Editing a minibinder against the ferric uptake regulation protein

The target is the ferric uptake regulation protein, a bacterial regulator of iron-responsive genes.

Target sequence: MKENLEKLNRYIDLKGLRHSTSREQIAKVFFKTQDHITVEALLDEVRKINAKIGLATVYRTLNLLQECGLAMKRDFDTGTVTFEPYSDAHHDHLICTNCGEIIEFFSDDLEKLQDKIAKKYGFVLTDHKMELYGHCKNCS

The binder is a 75-residue minibinder, starting from: SRRRRFLRRLVRIFLRRRGIPLDRERFDRFARQVIRDSLDIVEFFERNGFTEEEMERELLKDIRDIFLDLFPEYE

The site centres on a target helix carrying L55, A56, T57, Y59, R60 and N63, flanked by strands bearing K73, D75 and V81 and a loop bearing L17 and R18. The binder meets it mainly with its second and third helices. Every structure and binding effect here is computed, not measured. Each round edits the running best, initially the starting design, and edits always name binder residues.

Round 1. If we introduce F44M+L68F, the prediction is looser binding. The binder's F44 normally lies against target L55, Y59 and V81, and its L68 against target R18. The variant cannot be placed reliably, so there are no new contacts to read. Flexible methionine may fill that hydrophobic patch less well than a ring, though either edit could be responsible.

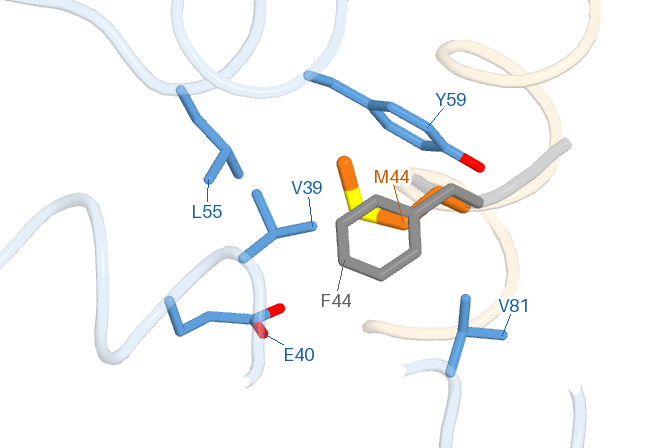
F44M near target L55, Y59 and V81, with the old side chain gray, the new one orange and target residues blue. Only one of the repeated predictions is pictured each time, with dashes for its possible hydrogen bonds; the text goes by what most predictions agree on, which may be fewer bonds.

Round 2. The computed fit of D37A+F45E is far worse than that of the running best. Binder D37 only grazes target R60, whereas F45 covers target L55 and A56. No dependable complex emerges, and I suspect the cost of putting a carboxylate on that nonpolar surface.

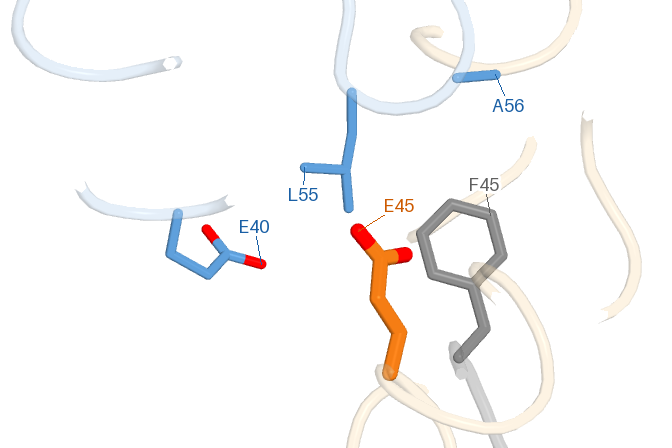
F45E with target E40, L55 and A56.

Round 3. As for I41L+L68Q, it is expected to bind far worse. Binder I41 sits centrally, against target A56, Y59 and R60, and the variant's placement is uncertain. Leucine keeps the hydrophobicity but moves the branch point, which may matter in a close fit. Making L68 polar beside target R18 could also contribute.

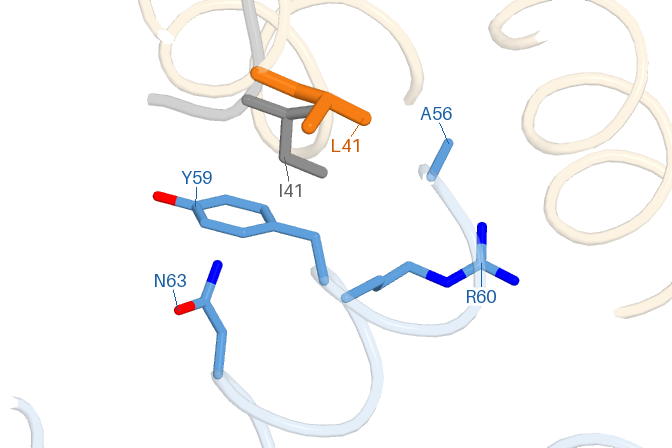
I41L with target A56, Y59, R60 and N63.

Round 4. The binder bearing F44M+D62E underperforms the running best in the prediction. Binder D62 forms a salt bridge with target R60, and glutamate keeps that charge, but the model settles on no clear arrangement. F44M has now appeared in two setbacks, which suggests that the patch around target Y59 prefers the aromatic ring.

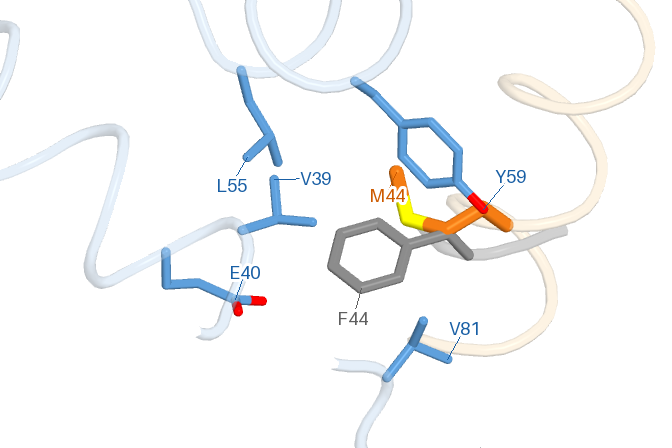
F44M with target V39, E40, L55, Y59 and V81.

Round 5. With E58K+D69E in place, the binder plausibly binds far worse, going by the model. Both original acids hydrogen-bond to target backbone, E58 at L55 and D69 at R18. Lysine cannot accept a hydrogen bond, and glutamate may overshoot where aspartate fits. With no trustworthy structure for the variant, both explanations remain inferences.

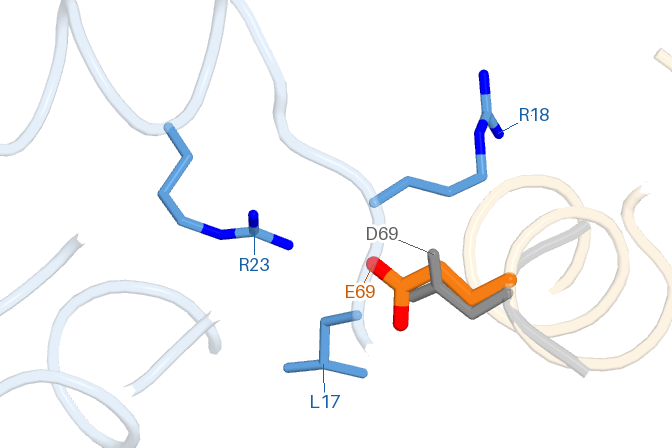
D69E, laid onto the earlier design's pose, with target L17, R18 and R23.

Round 6. Introducing F45L+L59F gives looser predicted binding. This shrinks the side chain covering target L55 and A56 and enlarges one that only brushes A56. The variant's position on the target is unresolved, and the old contacts do not explain why this combination suffers.

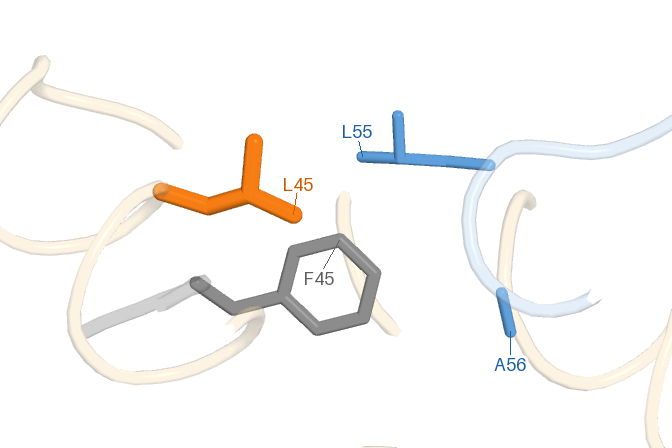
F45L with target L55 and A56.

Round 7. The computed fit of N48R+D62E is better than that of the running best. Binder N48 hardly reaches the target, but arginine forms a salt bridge with target E40 and a hydrogen bond to the G79 backbone. E62 keeps the bridge to target R60, now rests on A56 and T57, and hydrogen-bonds to both the side chain and backbone of T57. Binder R47 and E58 also gain bonds to the backbone of target F76 and A56, respectively. Extra reach probably helps at both positions, and both edits are carried forward.

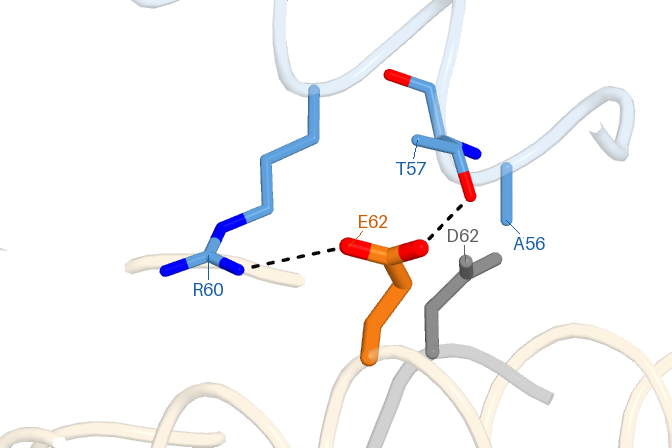
D62E with target A56, T57 and R60.

Round 8. The D40L+D65Y variant is expected to bind far worse. Binder D40 hydrogen-bonds to target N63, which leucine cannot do, while D65 lies loosely near target R18 and R60. No convincing complex forms. Removing two acids from a basic neighbourhood is a plausible cause, as is the bulk of tyrosine.

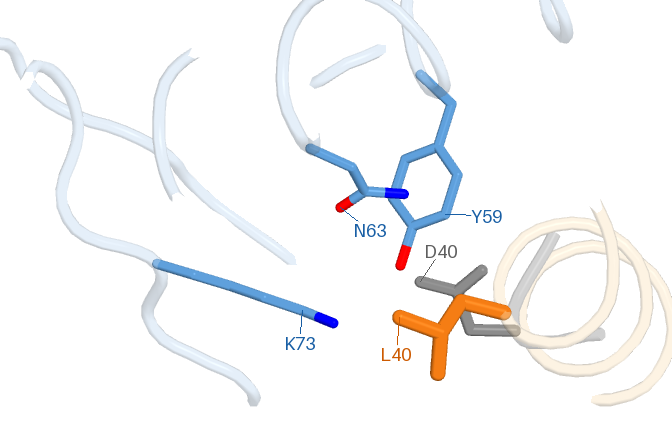
D40L with target Y59, N63 and K73.

Round 9. The binder bearing E58Q+E62Y falls far below the running best in the prediction. Binder E58 bonds to the backbone of target L55 and A56, and E62 engages T57 and R60. These acids sit at the start of the target helix, where exposed backbone amides typically welcome negative charge. Neutralising both may be why the model cannot place the variant.

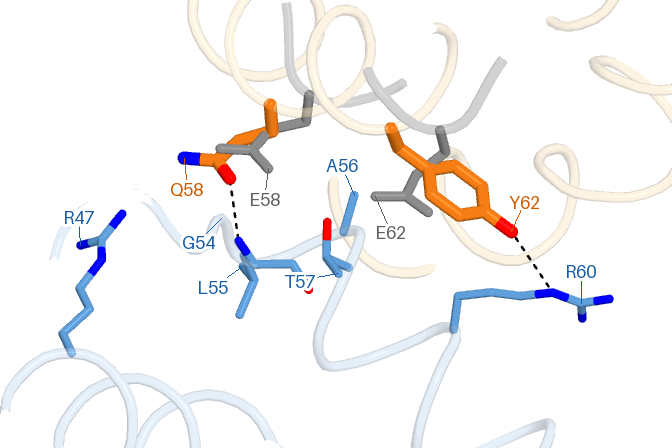
E62Y and E58Q with target R47, G54, L55, A56, T57 and R60.

Round 10. With E58R+E62Q in place, modelled binding is again far worse, and the placement unreliable. Glutamine keeps the length of E62 but cannot form its salt bridge to target R60. Arginine brings positive charge to the backbone of target L55 and A56. I infer that this spot wants carboxylates.

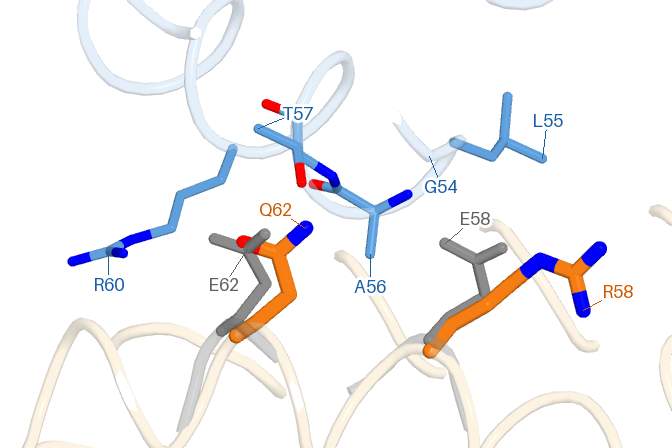
E62Q and E58R, laid onto the earlier design's pose, with target G54, L55, A56, T57 and R60.

Round 11. If we introduce F50W+L68E, we see looser predicted binding. Tryptophan in the binder's loop still rests on target L55, and E68 still lies along target R18, though without gaining a salt bridge. The losses are elsewhere: binder F44 leaves target V81, and R47 and R48 lose their bonds to the backbone of target F76 and G79. The larger ring may nudge the second helix, but it is not tested alone.

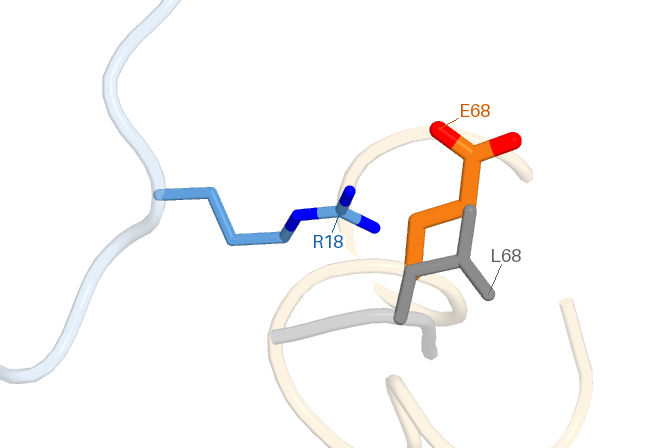
L68E with target R18.

Round 12. The computed fit of E58L+L68T is far worse than that of the running best, with no well-defined complex. Leucine cannot reproduce the bonds from E58 to the backbone of target L55 and A56, and threonine offers target R18 less nonpolar surface than L68 does. Positive, neutral polar and hydrophobic replacements of E58 have now all accompanied large setbacks.

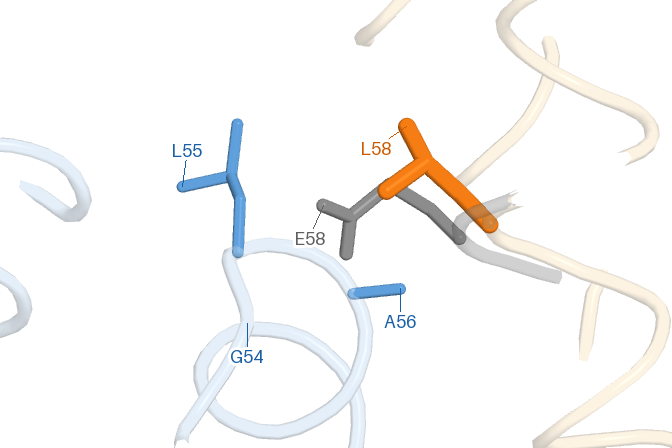
E58L with target G54, L55 and A56.

Round 13. As for I35N+E62D, it is expected to bind worse. Position 35 has no lasting target contact either way. D62 retains target A56 and the bridge to R60 but loses T57, and binder R47 and E58 give up the backbone bonds gained in round 7. A new salt bridge from binder D69 to target R23 does not appear to compensate. The shorter acid probably reaches less well, although I35N could also disturb the binder's own fold.

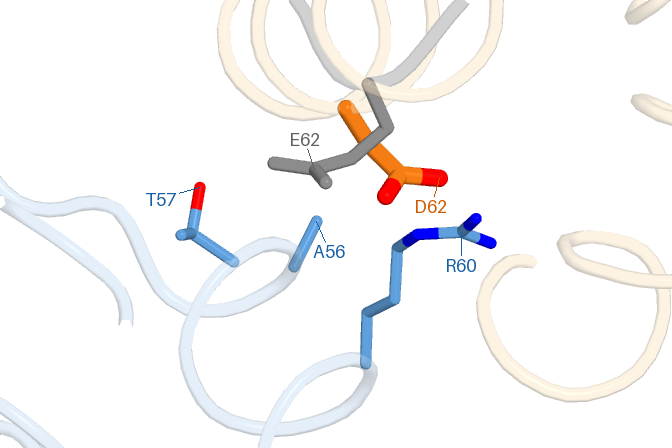
E62D with target A56, T57 and R60.

Round 14. The binder bearing I41S+E58Q is predicted to underperform the running best by a wide margin, and its placement is doubtful. Serine would leave a gap against target A56, Y59 and R60, while glutamine removes the charge facing the backbone of target L55 and A56. Either could account for the loss.

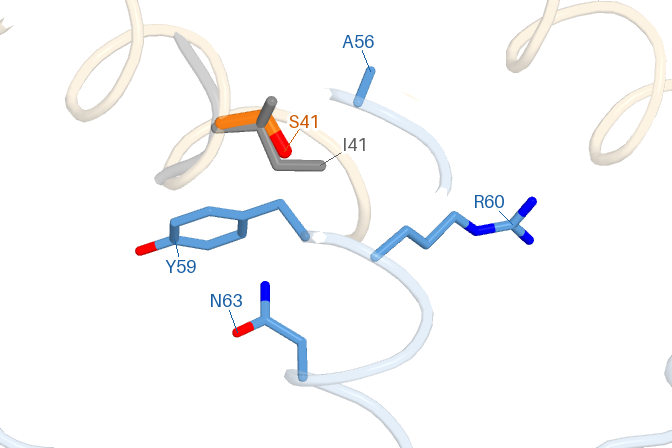
I41S, laid onto the earlier design's pose, with target A56, Y59, R60 and N63.

Round 15. With D37A+E75S in place, modelled binding stays about the same. In the running best, D37 forms a salt bridge with target R60 and E75 with target R18. Both vanish, as does the bond from binder R47 to the target F76 backbone. These bridges seem dispensable here, which also points toward F45E as the trouble in round 2. The edits are not kept.

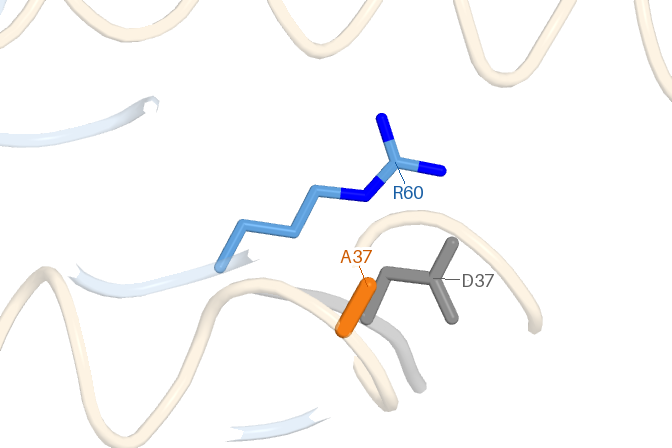
D37A with target R60.

Round 16. Introducing R36Y+F45L gives tighter predicted binding. Position 36 makes no persistent target contact before or after, and L45 keeps target L55 but releases A56. Binder R48 now lies against target E40, while R47 and E62 lose their bonds to the backbone of target F76 and T57. The contacts do not explain the gain. Both edits are carried forward, although F45L was part of a setback in round 6.

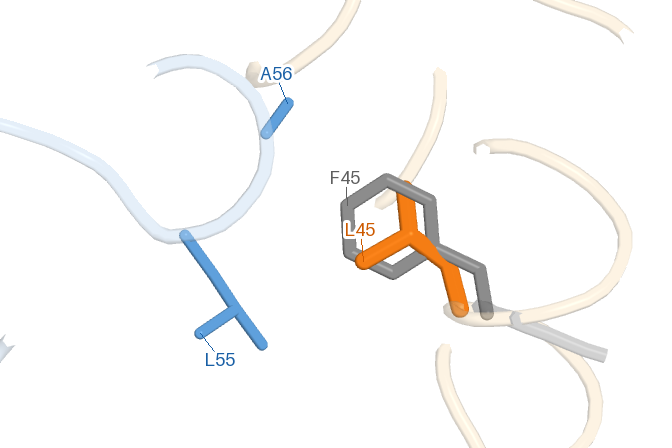
F45L with target L55 and A56.

Round 17. The computed fit of D37E+L59F is far better than that of the running best. E37 preserves the salt bridge to target R60, and F59 reaches target A56, which L59 was not holding. Binder F44 gains contact with target E40 as R48 stops lying against it. The ring may cover surface vacated by F45L, but that same pairing fared worse in round 6, so the benefit presumably depends on D37E or the other edits kept since. Both edits are carried forward.

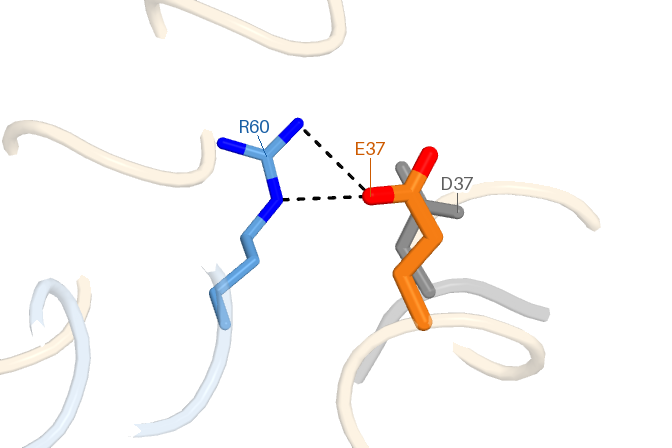
D37E with target R60.

Round 18. The D69Q+E75H variant is expected to bind far worse. Q69 still touches target L17 but loses the hydrogen bond to the R18 backbone, and H75 only skims R18 where glutamate formed a salt bridge. A new bridge from binder D65 to target R60 does not rescue it. Since E75 was replaced without evident cost in round 15, D69Q is the likelier culprit.

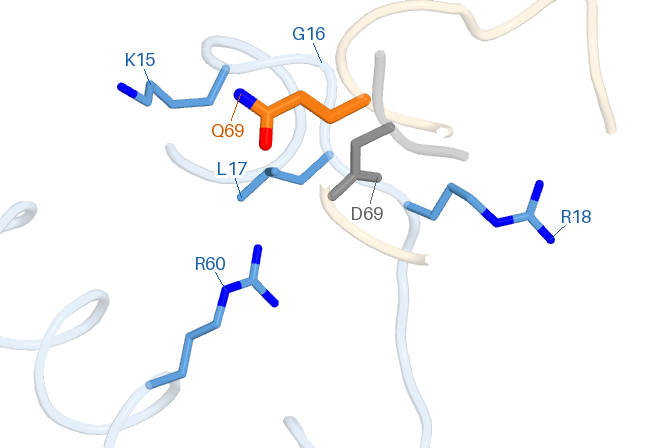
D69Q with target K15, G16, L17, R18 and R60.

Round 19. The binder bearing E37D+E62D falls far short of the running best in the prediction. D37 trades its salt bridge with target R60 for a hydrogen bond involving backbone. D62 keeps its polar links to target T57 and R60 but no longer lies snugly on A56, T57 and R60. Binder D40 also loses its bridge to target K73, F44 leaves target E40, and I66 leaves target R60. Shortening both acids seems to loosen the wider interface.

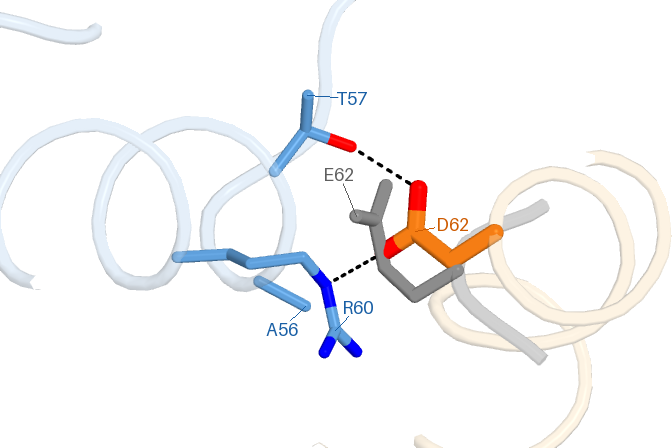
E62D with target A56, T57 and R60.

The overall best is the design from round 17, carrying R36Y+D37E+F45L+N48R+L59F+D62E. It is predicted to bind far better than the start, with a confidently modelled interface.

Final sequence: SRRRRFLRRLVRIFLRRRGIPLDRERFDRFARQVIYESLDIVEFLERRGFTEEEMEREFLKEIRDIFLDLFPEYE

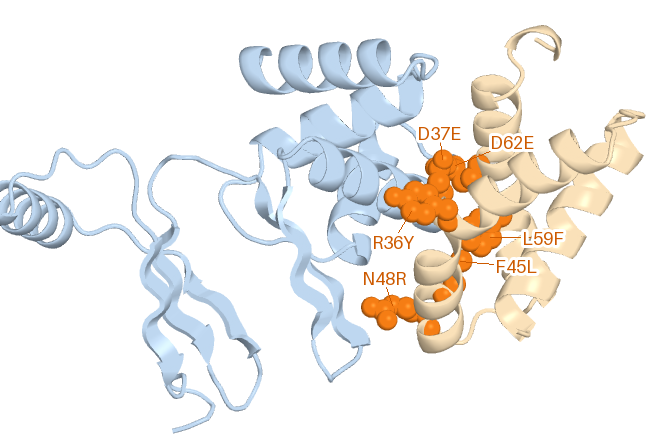
The final complex, with the target pale blue, the binder pale orange and side chains that differ from the start as orange spheres.

The predictions favor a hydrophobic centre bordered by well-placed charges, though paired edits leave individual contributions uncertain. Binder I41 and F44 carry the centre, with a beta-branched side chain against target A56, Y59 and R60 and an aromatic ring against L55, Y59 and V81. Binder L45, F50 and F59 complete the cover over target L55 and A56, with the L45 and F59 pairing favored only alongside the other retained edits.

Around that centre, the predictions favor glutamates at binder positions 58 and 62 for the start of the target helix and its T57 and R60. Glutamate at 37 also meets R60, though an acid there seemed optional earlier. Aspartate suits position 40, facing target N63 and K73, and position 69, facing the R18 backbone beside binder L68. Arginines at 47 and 48 pair with target D75 and E40. The changes to avoid are removing the charge at 40, 58, 62 or 69, shortening E62, reshaping I41 or F44, and placing an acid at 45 on the target's nonpolar patch.